Designing a minibinder against the molybdopterin synthase sulfur carrier subunit

The target is the sulfur carrier subunit of molybdopterin synthase from Bacteroidota: MKIQVLFFGSLTDSSLVAEQTMDLVPDTNELKQVLIQQYPGLKMAKFFIAVNQQMVQENTLLKNGDIVALMPPFSGG

The starting design is a helical minibinder of 69 residues: SPVYEAIVKGYKYLIDQLAAQLTPREARRFDREFDRIVRSAKSRKELHRRLDRFFLRAQRKVRRKKAAQ

Folding the sequences together gives this model.
Amino acid sequence: MKIQVLFFGSLTDSSLVAEQTMDLVPDTNELKQVLIQQYPGLKMAKFFIAVNQQMVQENTLLKNGDIVALMPPFSGG
Amino acid sequence: SPVYEAIVKGYKYLIDQLAAQLTPREARRFDREFDRIVRSAKSRKELHRRLDRFFLRAQRKVRRKKAAQ
Repeated sequence: MKIQVLFFGSLTDSSLVAEQTMDLVPDTNELKQVLIQQYPGLKMAKFFIAVNQQMVQENTLLKNGDIVALMPPFSGG
Repeated sequence: SPVYEAIVKGYKYLIDQLAAQLTPREARRFDREFDRIVRSAKSRKELHRRLDRFFLRAQRKVRRKKAAQ
């Protein structure tokens, strides 16, 4: 089972890629932890998360085929 | 494709946040450039690259305007 992760704007300075396919993780909290291990620069970055083009503000369950966007906050840009 | 649409919507959101800090005339110029890129890009990779480049250029423009105020 897989998800797609998209990195927008200045977040690509930390990820060095614009998008990646990765194994499904249970929720957005776990996703953040995995991504920070993979891209340590994200640890200090501020970002919003959208799941399937819908902004989420709390821990959100993920399912196979979900598209998760990490977007920088405007003021942090 | 859903990924293609997510890229377009994500950058539209980011560009609109920058355009809100500009004059209406400048905001319309941003909208036209955004639309031009979306219409002309021939692949997902090209779309993402061109929108990212446009966003960075736009971000620098807004930062320069703020520094001049």

The site on the target centers on a nonpolar patch of strand residues, including Leu6, Phe8, Ile67 and Met71. Around it lie the exposed backbone of Gly9, the polar side chains of Ser10, Thr12, Glu19 and Gln53, and a tail running from Pro72 through Phe74 to Ser75 and Gly76. All structures and binding outcomes here come from a computational model, and none has been measured in an experiment.

The starting binder meets this surface with its first and third helices. On the first, Val3 rests on target Ile67, Tyr11 and Leu14 on target Phe8, and Gln17 on target Phe74. On the third, Arg44 forms a salt bridge with target Glu19, His48 lies against target Ala18, and Phe55 covers target Gly9. Each round alters the running best, initially this design, and is compared with it.

Round 1. With asparagine in place of Asp52 on the binder's third helix, predicted affinity rises sharply. The aspartate only grazes target Gly9 and Thr12, whereas the asparagine sits against Gly9 and hydrogen bonds to its backbone and to Thr12. Binder Leu56 also settles on target Ser10. The likely reason is that an amide can donate hydrogen bonds, which a carboxylate cannot, and costs less to bury. The change is carried forward.

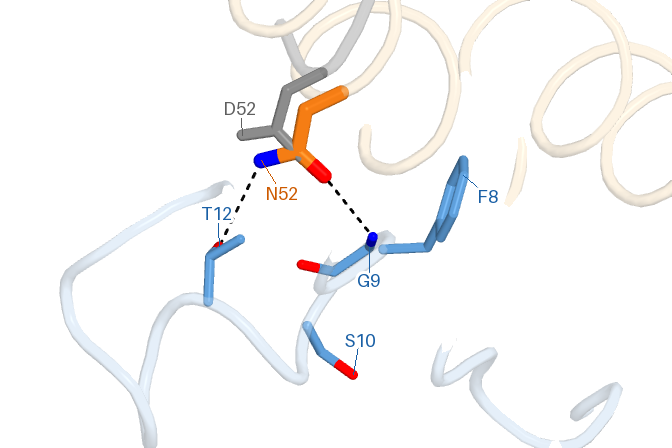
Asparagine in place of binder Asp52 near target Gly9 and Thr12, with the old side chain gray, the new one orange and target residues blue. Here and below, any dashes link polar atoms that lie close in one sampled model; a bond that most other predictions lack is treated as absent in the text.

Round 2. Glutamate goes in place of Leu18 on the first helix, and predicted binding is stronger. The leucine has no lasting contact with the target, but the glutamate hydrogen bonds to both the backbone and the side chain of target Ser75. A carboxylate can accept bonds from a backbone NH and a hydroxyl, which probably suits this polar end of the tail. Binder Arg44 also gains packing against target Glu19. Glu18 joins the running best.

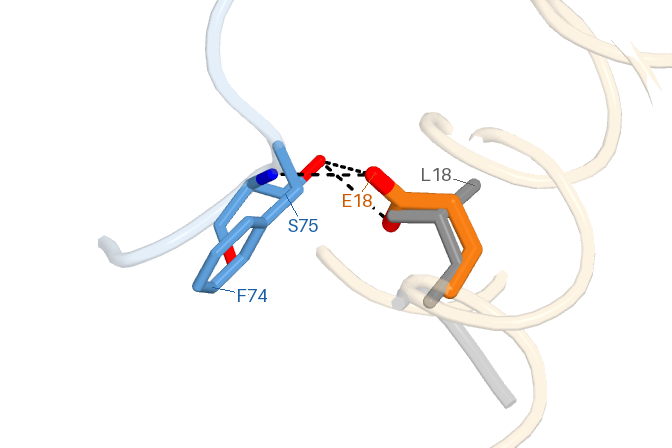
Glutamate in place of binder Leu18, beside target Phe74 and Ser75.

Round 3. The third helix takes asparagine in place of both Arg44 and His48, and tyrosine in place of Phe55. Predicted affinity is about the same. Position 44 gives up its salt bridge to target Glu19, and binder Leu56 leaves target Ser10, but Asn48 still meets target Ala18 and Tyr55 still covers target Gly9 and Pro72. The salt bridge may therefore matter little, although the changes could offset one another. None is kept.

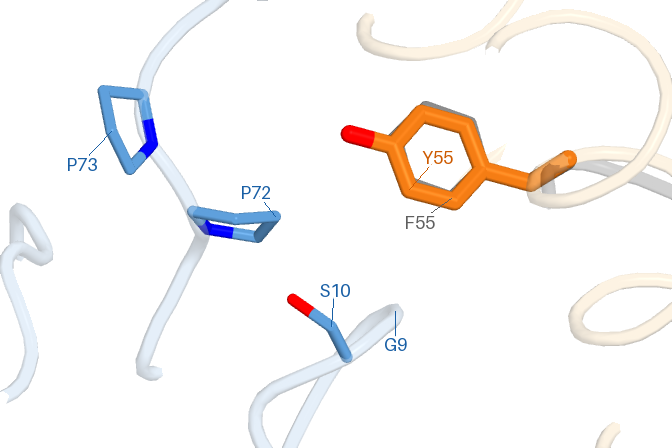
Tyrosine in place of binder Phe55, with target Gly9, Ser10, Pro72 and Pro73.

Round 4. Threonine in place of Ser40, on the second helix, leaves predicted binding essentially unchanged. Neither side chain holds a contact with the target. The hydrogen bond from binder Asn52 to target Thr12 disappears without evident cost, which suggests that it is not the main benefit of that asparagine. The running best keeps its serine.

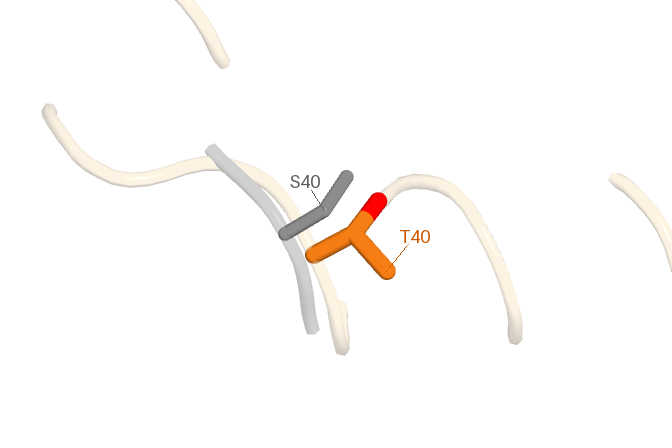
Threonine in place of binder Ser40, with no target residue near enough to show.

Round 5. The first helix receives tyrosine in place of Val3, asparagine in place of Glu5 and leucine in place of Glu18. Predicted affinity falls steeply. Tyr3 keeps the contact with target Ile67 and adds target Gln4, binder Pro2 also reaches Ile67, and position 5 only brushes target Gln53 either way. Leu18 forfeits both hydrogen bonds to target Ser75. Undoing round 2 plausibly explains part of the fall, but the other changes may share in it. All three are dropped.

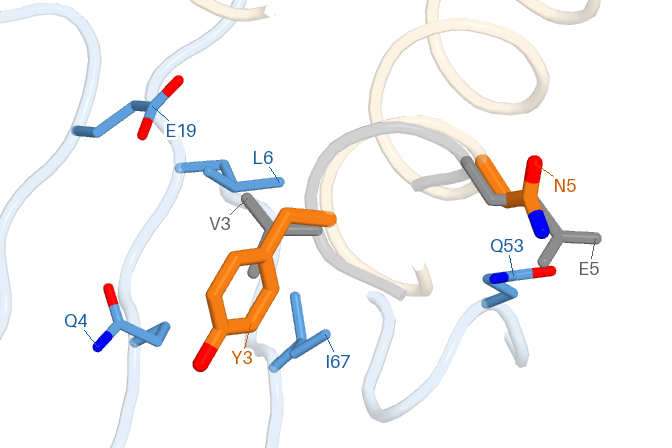
Tyrosine in place of binder Val3 and asparagine in place of Glu5, near target Gln4, Gln53 and Ile67.

Round 6. With phenylalanine in place of Val3, tyrosine in place of Gly10 and asparagine in place of Leu56, predicted binding is much weaker. Phe3 touches target Gln4 as well as Ile67. Where the glycine hardly reaches target Phe8 and Met71, Tyr10 spreads over both and onto Ala50, Gln53 and Ala69, bonding to the Gln53 backbone. Asn56 trades packing on target Gly9 and Ser10 for a hydrogen bond to the Ser10 backbone. These added contacts do not explain the loss, though the large rings may keep the first helix from seating well. The variant is set aside.

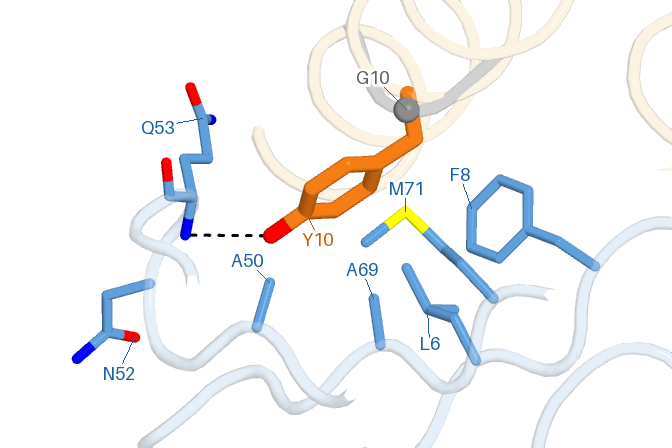
Tyrosine in place of binder Gly10, among target Phe8, Ala50, Gln53, Ala69 and Met71.

Round 7. The first helix takes threonine in place of Gly10, leucine in place of Tyr11 and phenylalanine in place of Gln21, and predicted affinity rises. Thr10 packs against target Phe8 and Met71. Leu11 stays on Phe8 but lacks the tyrosine's hydrogen bond to the target Gly9 backbone, and Phe21 has no stable contact where the glutamine skimmed target Ser75. Binder His48 gains target Phe8, while Lys9 loses its hydrogen bond to target Gln53, Tyr13 leaves target Met55 and Arg44 stops packing on target Glu19. Modestly filling the gap at position 10 is an appealing explanation, but no change is isolated. All three go forward.

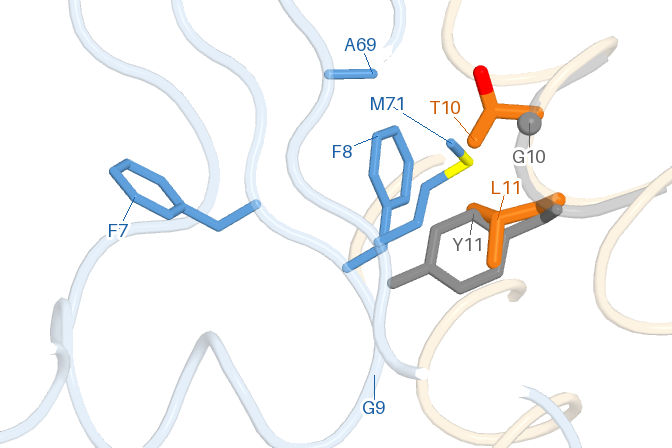
Leucine in place of binder Tyr11 and threonine in place of Gly10, by target Phe8, Gly9 and Met71.

Round 8. Glutamine goes in place of Tyr13, and methionine in place of both Phe21 and Asn52. Predicted affinity falls a long way, and the model cannot place the binder reliably, so there are no new contacts to read. Beforehand, Tyr13 only skims target Met71 and Phe74, and Phe21 has no regular partner, while Asn52 lies on target Phe8 and Gly9 and bonds to the Gly9 backbone. A methionine side chain cannot make that bond, so it is the leading suspect. The running best stands.

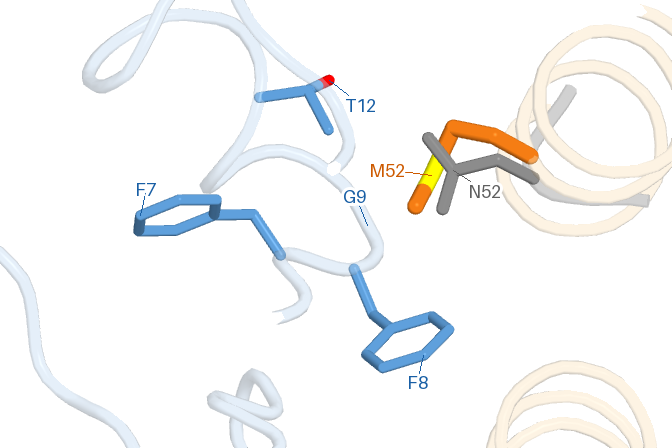
Methionine in place of binder Asn52, overlaid on the earlier design's pose near target Phe8, Gly9 and Thr12.

Round 9. Arginine in place of Val3, near the start of the first helix, makes predicted binding far weaker. The valine nestles against target Gln4 and Ile67, whereas the arginine variant has no dependable bound arrangement. Because this change comes alone, the loss can be assigned to it. A long, charged side chain seems poorly suited to a spot where a compact nonpolar one meets isoleucine. Val3 stays.

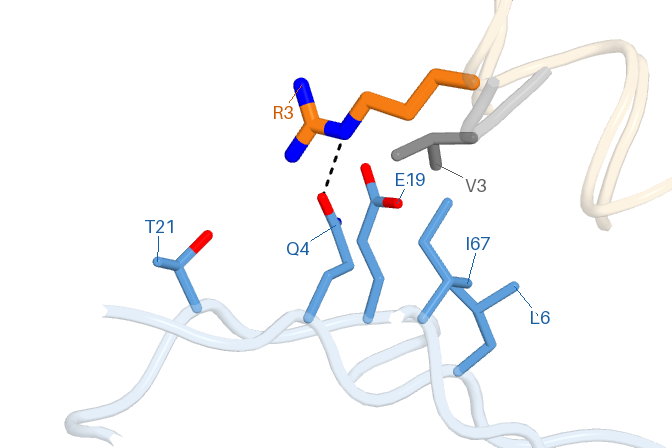
Arginine in place of binder Val3, near target Gln4, Leu6 and Ile67.

Round 10. Threonine in place of Ser40 is tried on the present running best, and predicted affinity holds about level. As in round 4, neither residue engages the target from the second helix, so the extra methyl group presumably has nothing to add at the interface. The change is not retained.

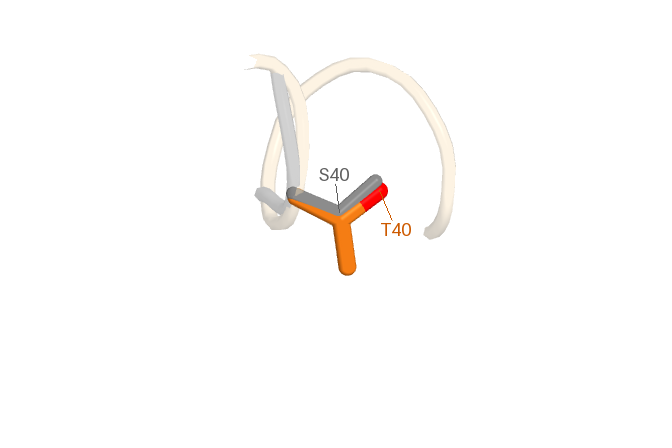
Threonine in place of binder Ser40, too far from the target for any of its residues to appear.

Round 11. The binder receives valine in place of Leu14, tyrosine in place of Asn52 and valine in place of Phe55. Predicted binding is much weaker, and no trustworthy complex emerges. In the running best, Leu14 contacts target Phe8 and Met71, Asn52 bonds to the target Gly9 backbone, and Phe55 covers target Gly9 and Pro72. The valines may fall short of these partners while the tyrosine crowds its site, but the effects cannot be separated. Nothing is kept.

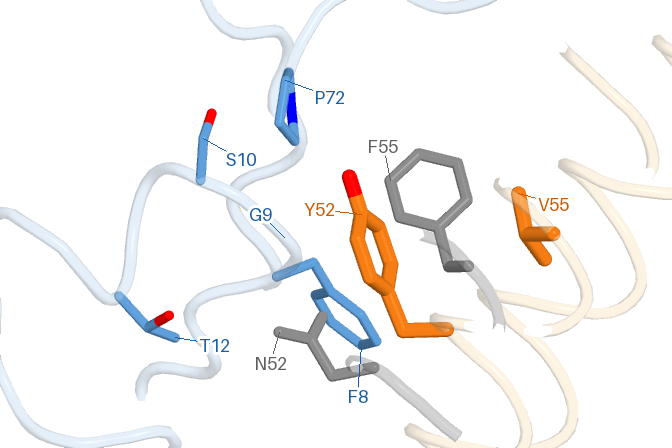
Tyrosine in place of binder Asn52 and valine in place of Phe55, around target Gly9, Thr12 and Pro72.

Round 12. With glycine in place of Lys9, threonine in place of Ser40 and valine in place of Leu47, one on each helix, predicted binding is stronger. The lysine leans on target Gln53, which the glycine scarcely touches, and positions 40 and 47 stay out of the interface. Elsewhere, binder Ala6 now meets Gln53 and Ile7 meets target Leu6. Removing the long lysine may let the first helix sit closer. Thr40 is neutral twice by itself, but an indirect effect of Val47 remains possible. All three enter the running best.

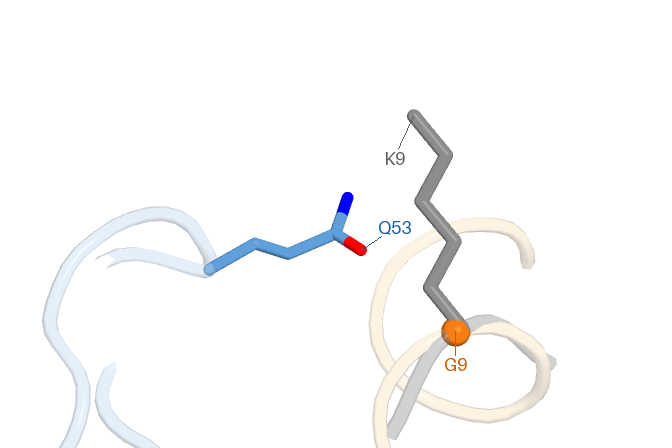
Glycine in place of binder Lys9, next to target Gln53.

Round 13. Arginine goes in place of Ala6 on the first helix, and predicted affinity falls sharply. The alanine's methyl group lies against target Gln53, and with arginine there the model finds no convincing placement for the binder. Arginine could in principle hydrogen bond to a glutamine, so the likelier difficulty is a lack of room where the helix approaches the target. Ala6 remains.

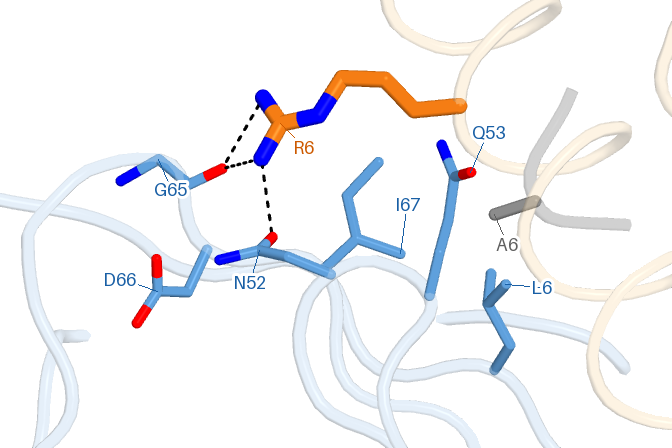
Arginine in place of binder Ala6, near target Leu6, Gln53, Asp66 and Ile67.

Round 14. Arginine in place of Lys66, near the end of the third helix, makes no appreciable difference to predicted binding. The lysine hydrogen bonds to the backbone of target Ser75, while the arginine only grazes Ser75 and Gly76. This bond at the rim appears to be worth little, perhaps because water competes for it. The running best is unchanged.

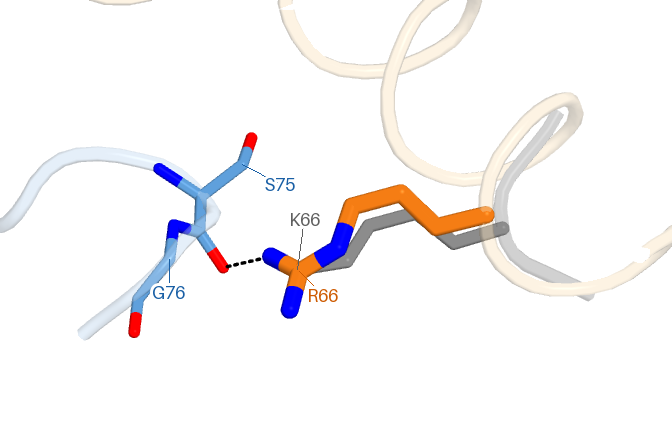
Arginine in place of binder Lys66, beside target Ser75 and Gly76.

Round 15. The binder takes lysine in place of its own Gly9, tryptophan in place of Glu18 and aspartate in place of Leu56. Predicted binding is far weaker, with no reliable bound structure. Lys9 restores a long side chain where the glycine just brushes target Gln53. Tryptophan cannot accept the hydrogen bonds that Glu18 makes with target Ser75, and aspartate puts a charge where the leucine rests on target Gly9 and Ser10. Any of these could contribute, and all are discarded.

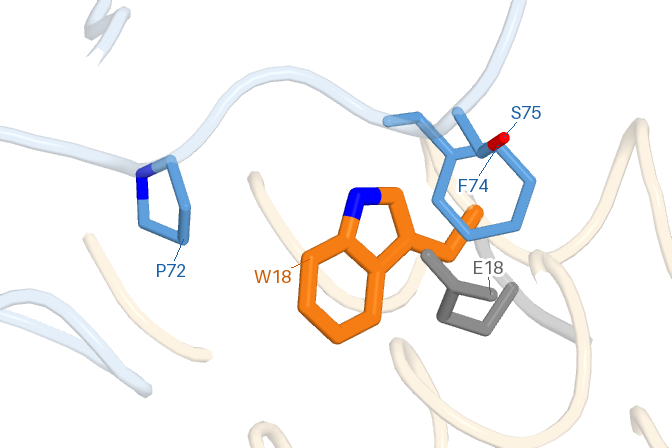
Tryptophan in place of binder Glu18, with target Pro72, Phe74 and Ser75.

Round 16. With isoleucine in place of Leu14, leucine in place of Gln17 and methionine in place of Asn52, predicted affinity falls heavily. The binder's position becomes uncertain, leaving only the old contacts as a guide: Leu14 on target Phe8 and Met71, Gln17 on target Phe74, and Asn52 bonded to the target Gly9 backbone. Methionine at 52 is shared with round 8, which adds to the suspicion without clearing the other two changes. The variant is not carried forward.

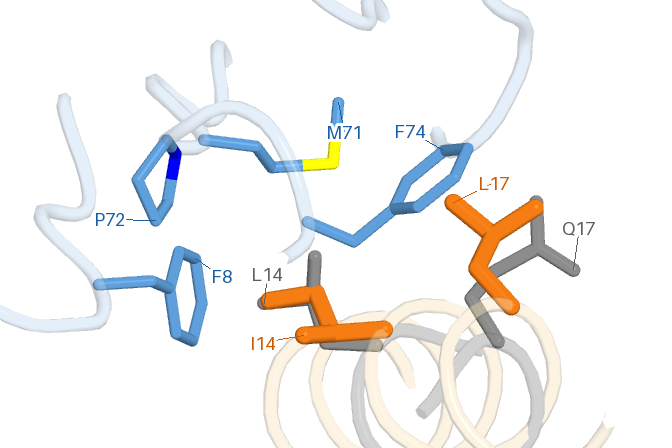
Isoleucine in place of binder Leu14 and leucine in place of Gln17, overlaid on the earlier design's pose near target Phe8, Met71 and Phe74.

Round 17. Tryptophan goes in place of Thr10, and histidine in place of both Asn52 and Arg63. Predicted binding is much weaker. Trp10 extends beyond target Phe8 and Met71 to Ala50, Gln53 and Met55. His52 keeps the bond to the target Gly9 backbone and presses on Gly9 and Thr12, while position 63 loses a faint contact with target Ser75. Meanwhile binder Ala6, Leu14 and Leu56 part from target Gln53, Met71 and Gly9, respectively. This pattern suggests that added bulk props the surfaces apart. The running best stays as it is.

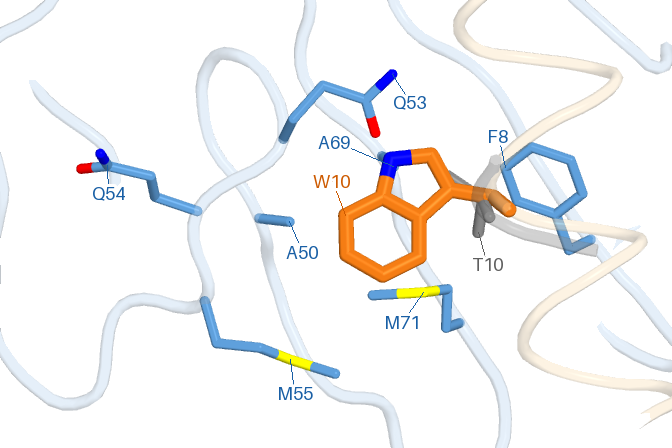
Tryptophan in place of binder Thr10, among target Phe8, Ala50, Gln53, Met55 and Met71.

Round 18. The changes are aspartate in place of Glu5, methionine in place of Gln17 and lysine in place of Asn52, and predicted affinity falls steeply. Position 5 still skims target Gln53, and position 17 still lies on target Phe74. Lys52 rests on target Gly9, bonds to Thr12 and forms a salt bridge with Asp13, but loses the bond to the Gly9 backbone. Binder Val3 also leaves target Ile67, Glu18 stops packing on target Ser75, and His48 loses a bond to the target Phe7 backbone. The new salt bridge apparently cannot make up for these losses, and none of the changes is kept.

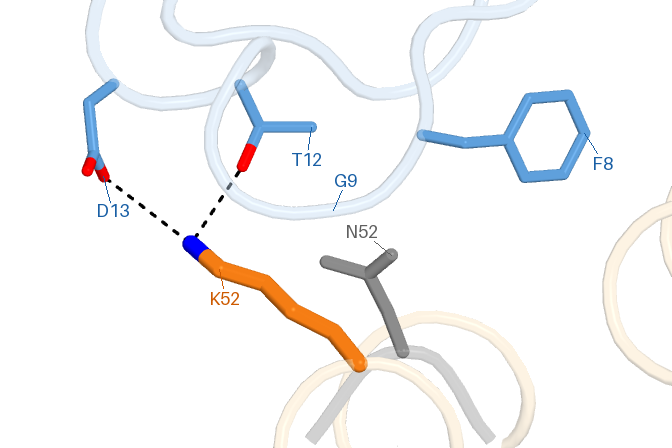
Lysine in place of binder Asn52, near target Gly9, Thr12 and Asp13.

Round 19. With arginine in place of both Glu5 and Glu18, and histidine in place of Leu56, predicted binding is far weaker. The model settles on no clear complex. Glu5 has only a marginal contact with target Gln53, so the more probable causes are the charge reversal at 18, which removes the acceptor for target Ser75, and a polar ring where Leu56 covers target Gly9 and Ser10. The variant is dropped.

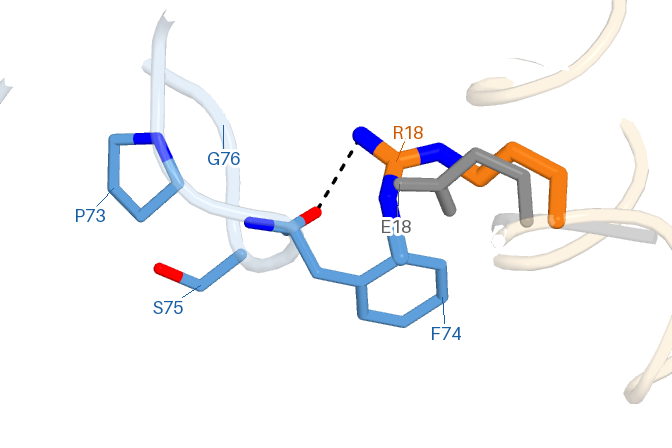
Arginine in place of binder Glu18, beside target Phe74, Ser75 and Gly76.

The best design overall is the one from round 12: SPVYEAIVGTLKYLIDQEAAFLTPREARRFDREFDRIVRTAKSRKEVHRRLNRFFLRAQRKVRRKKAAQ

It differs from the start by carrying Gly9, Thr10, Leu11, Glu18, Phe21, Thr40, Val47 and Asn52. Its predicted binding is far stronger than that of the starting design, and its interface is modelled with confidence.

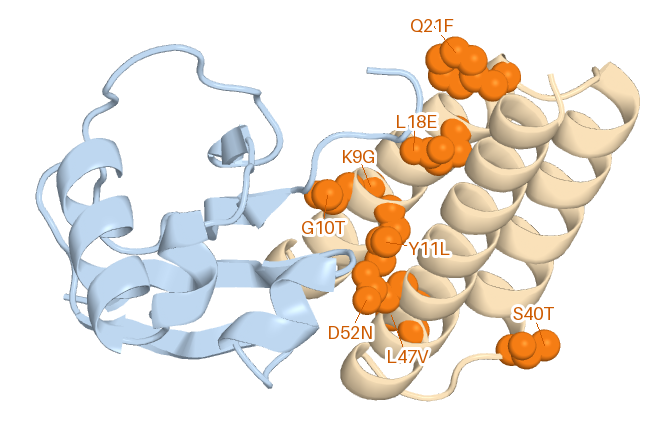
The whole final complex, with the target pale blue, the binder pale orange and the side chains that differ from the start as orange spheres.

Against this target, the predictions favor a close fit of small and medium side chains over the nonpolar patch. Binder Val3 meets target Gln4 and Ile67, Ile7 meets target Leu6, and Thr10, Leu11 and Leu14 gather around target Phe8, while small residues at binder positions 6 and 9 face target Gln53. From the third helix, His48 lies on target Phe8 and Ala18, and an aromatic ring at 55 and a leucine at 56 cover target Gly9 and its surroundings. Two polar residues have the clearest support, each from a single change: asparagine at 52 for the target Gly9 backbone, and glutamate at 18 for target Ser75. The salt bridge from binder Arg44 and the hydrogen bond from Lys66 appear more dispensable.

The predictions argue directly against arginine at binder position 3 or 6. With less certainty, because the changes come in groups, they also disfavor large rings at 3 or 10, larger replacements for Asn52, polar or charged residues at 56, and loss of the carboxylate at 18. A side chain that adds contacts of its own is best avoided here if it costs its neighbors theirs.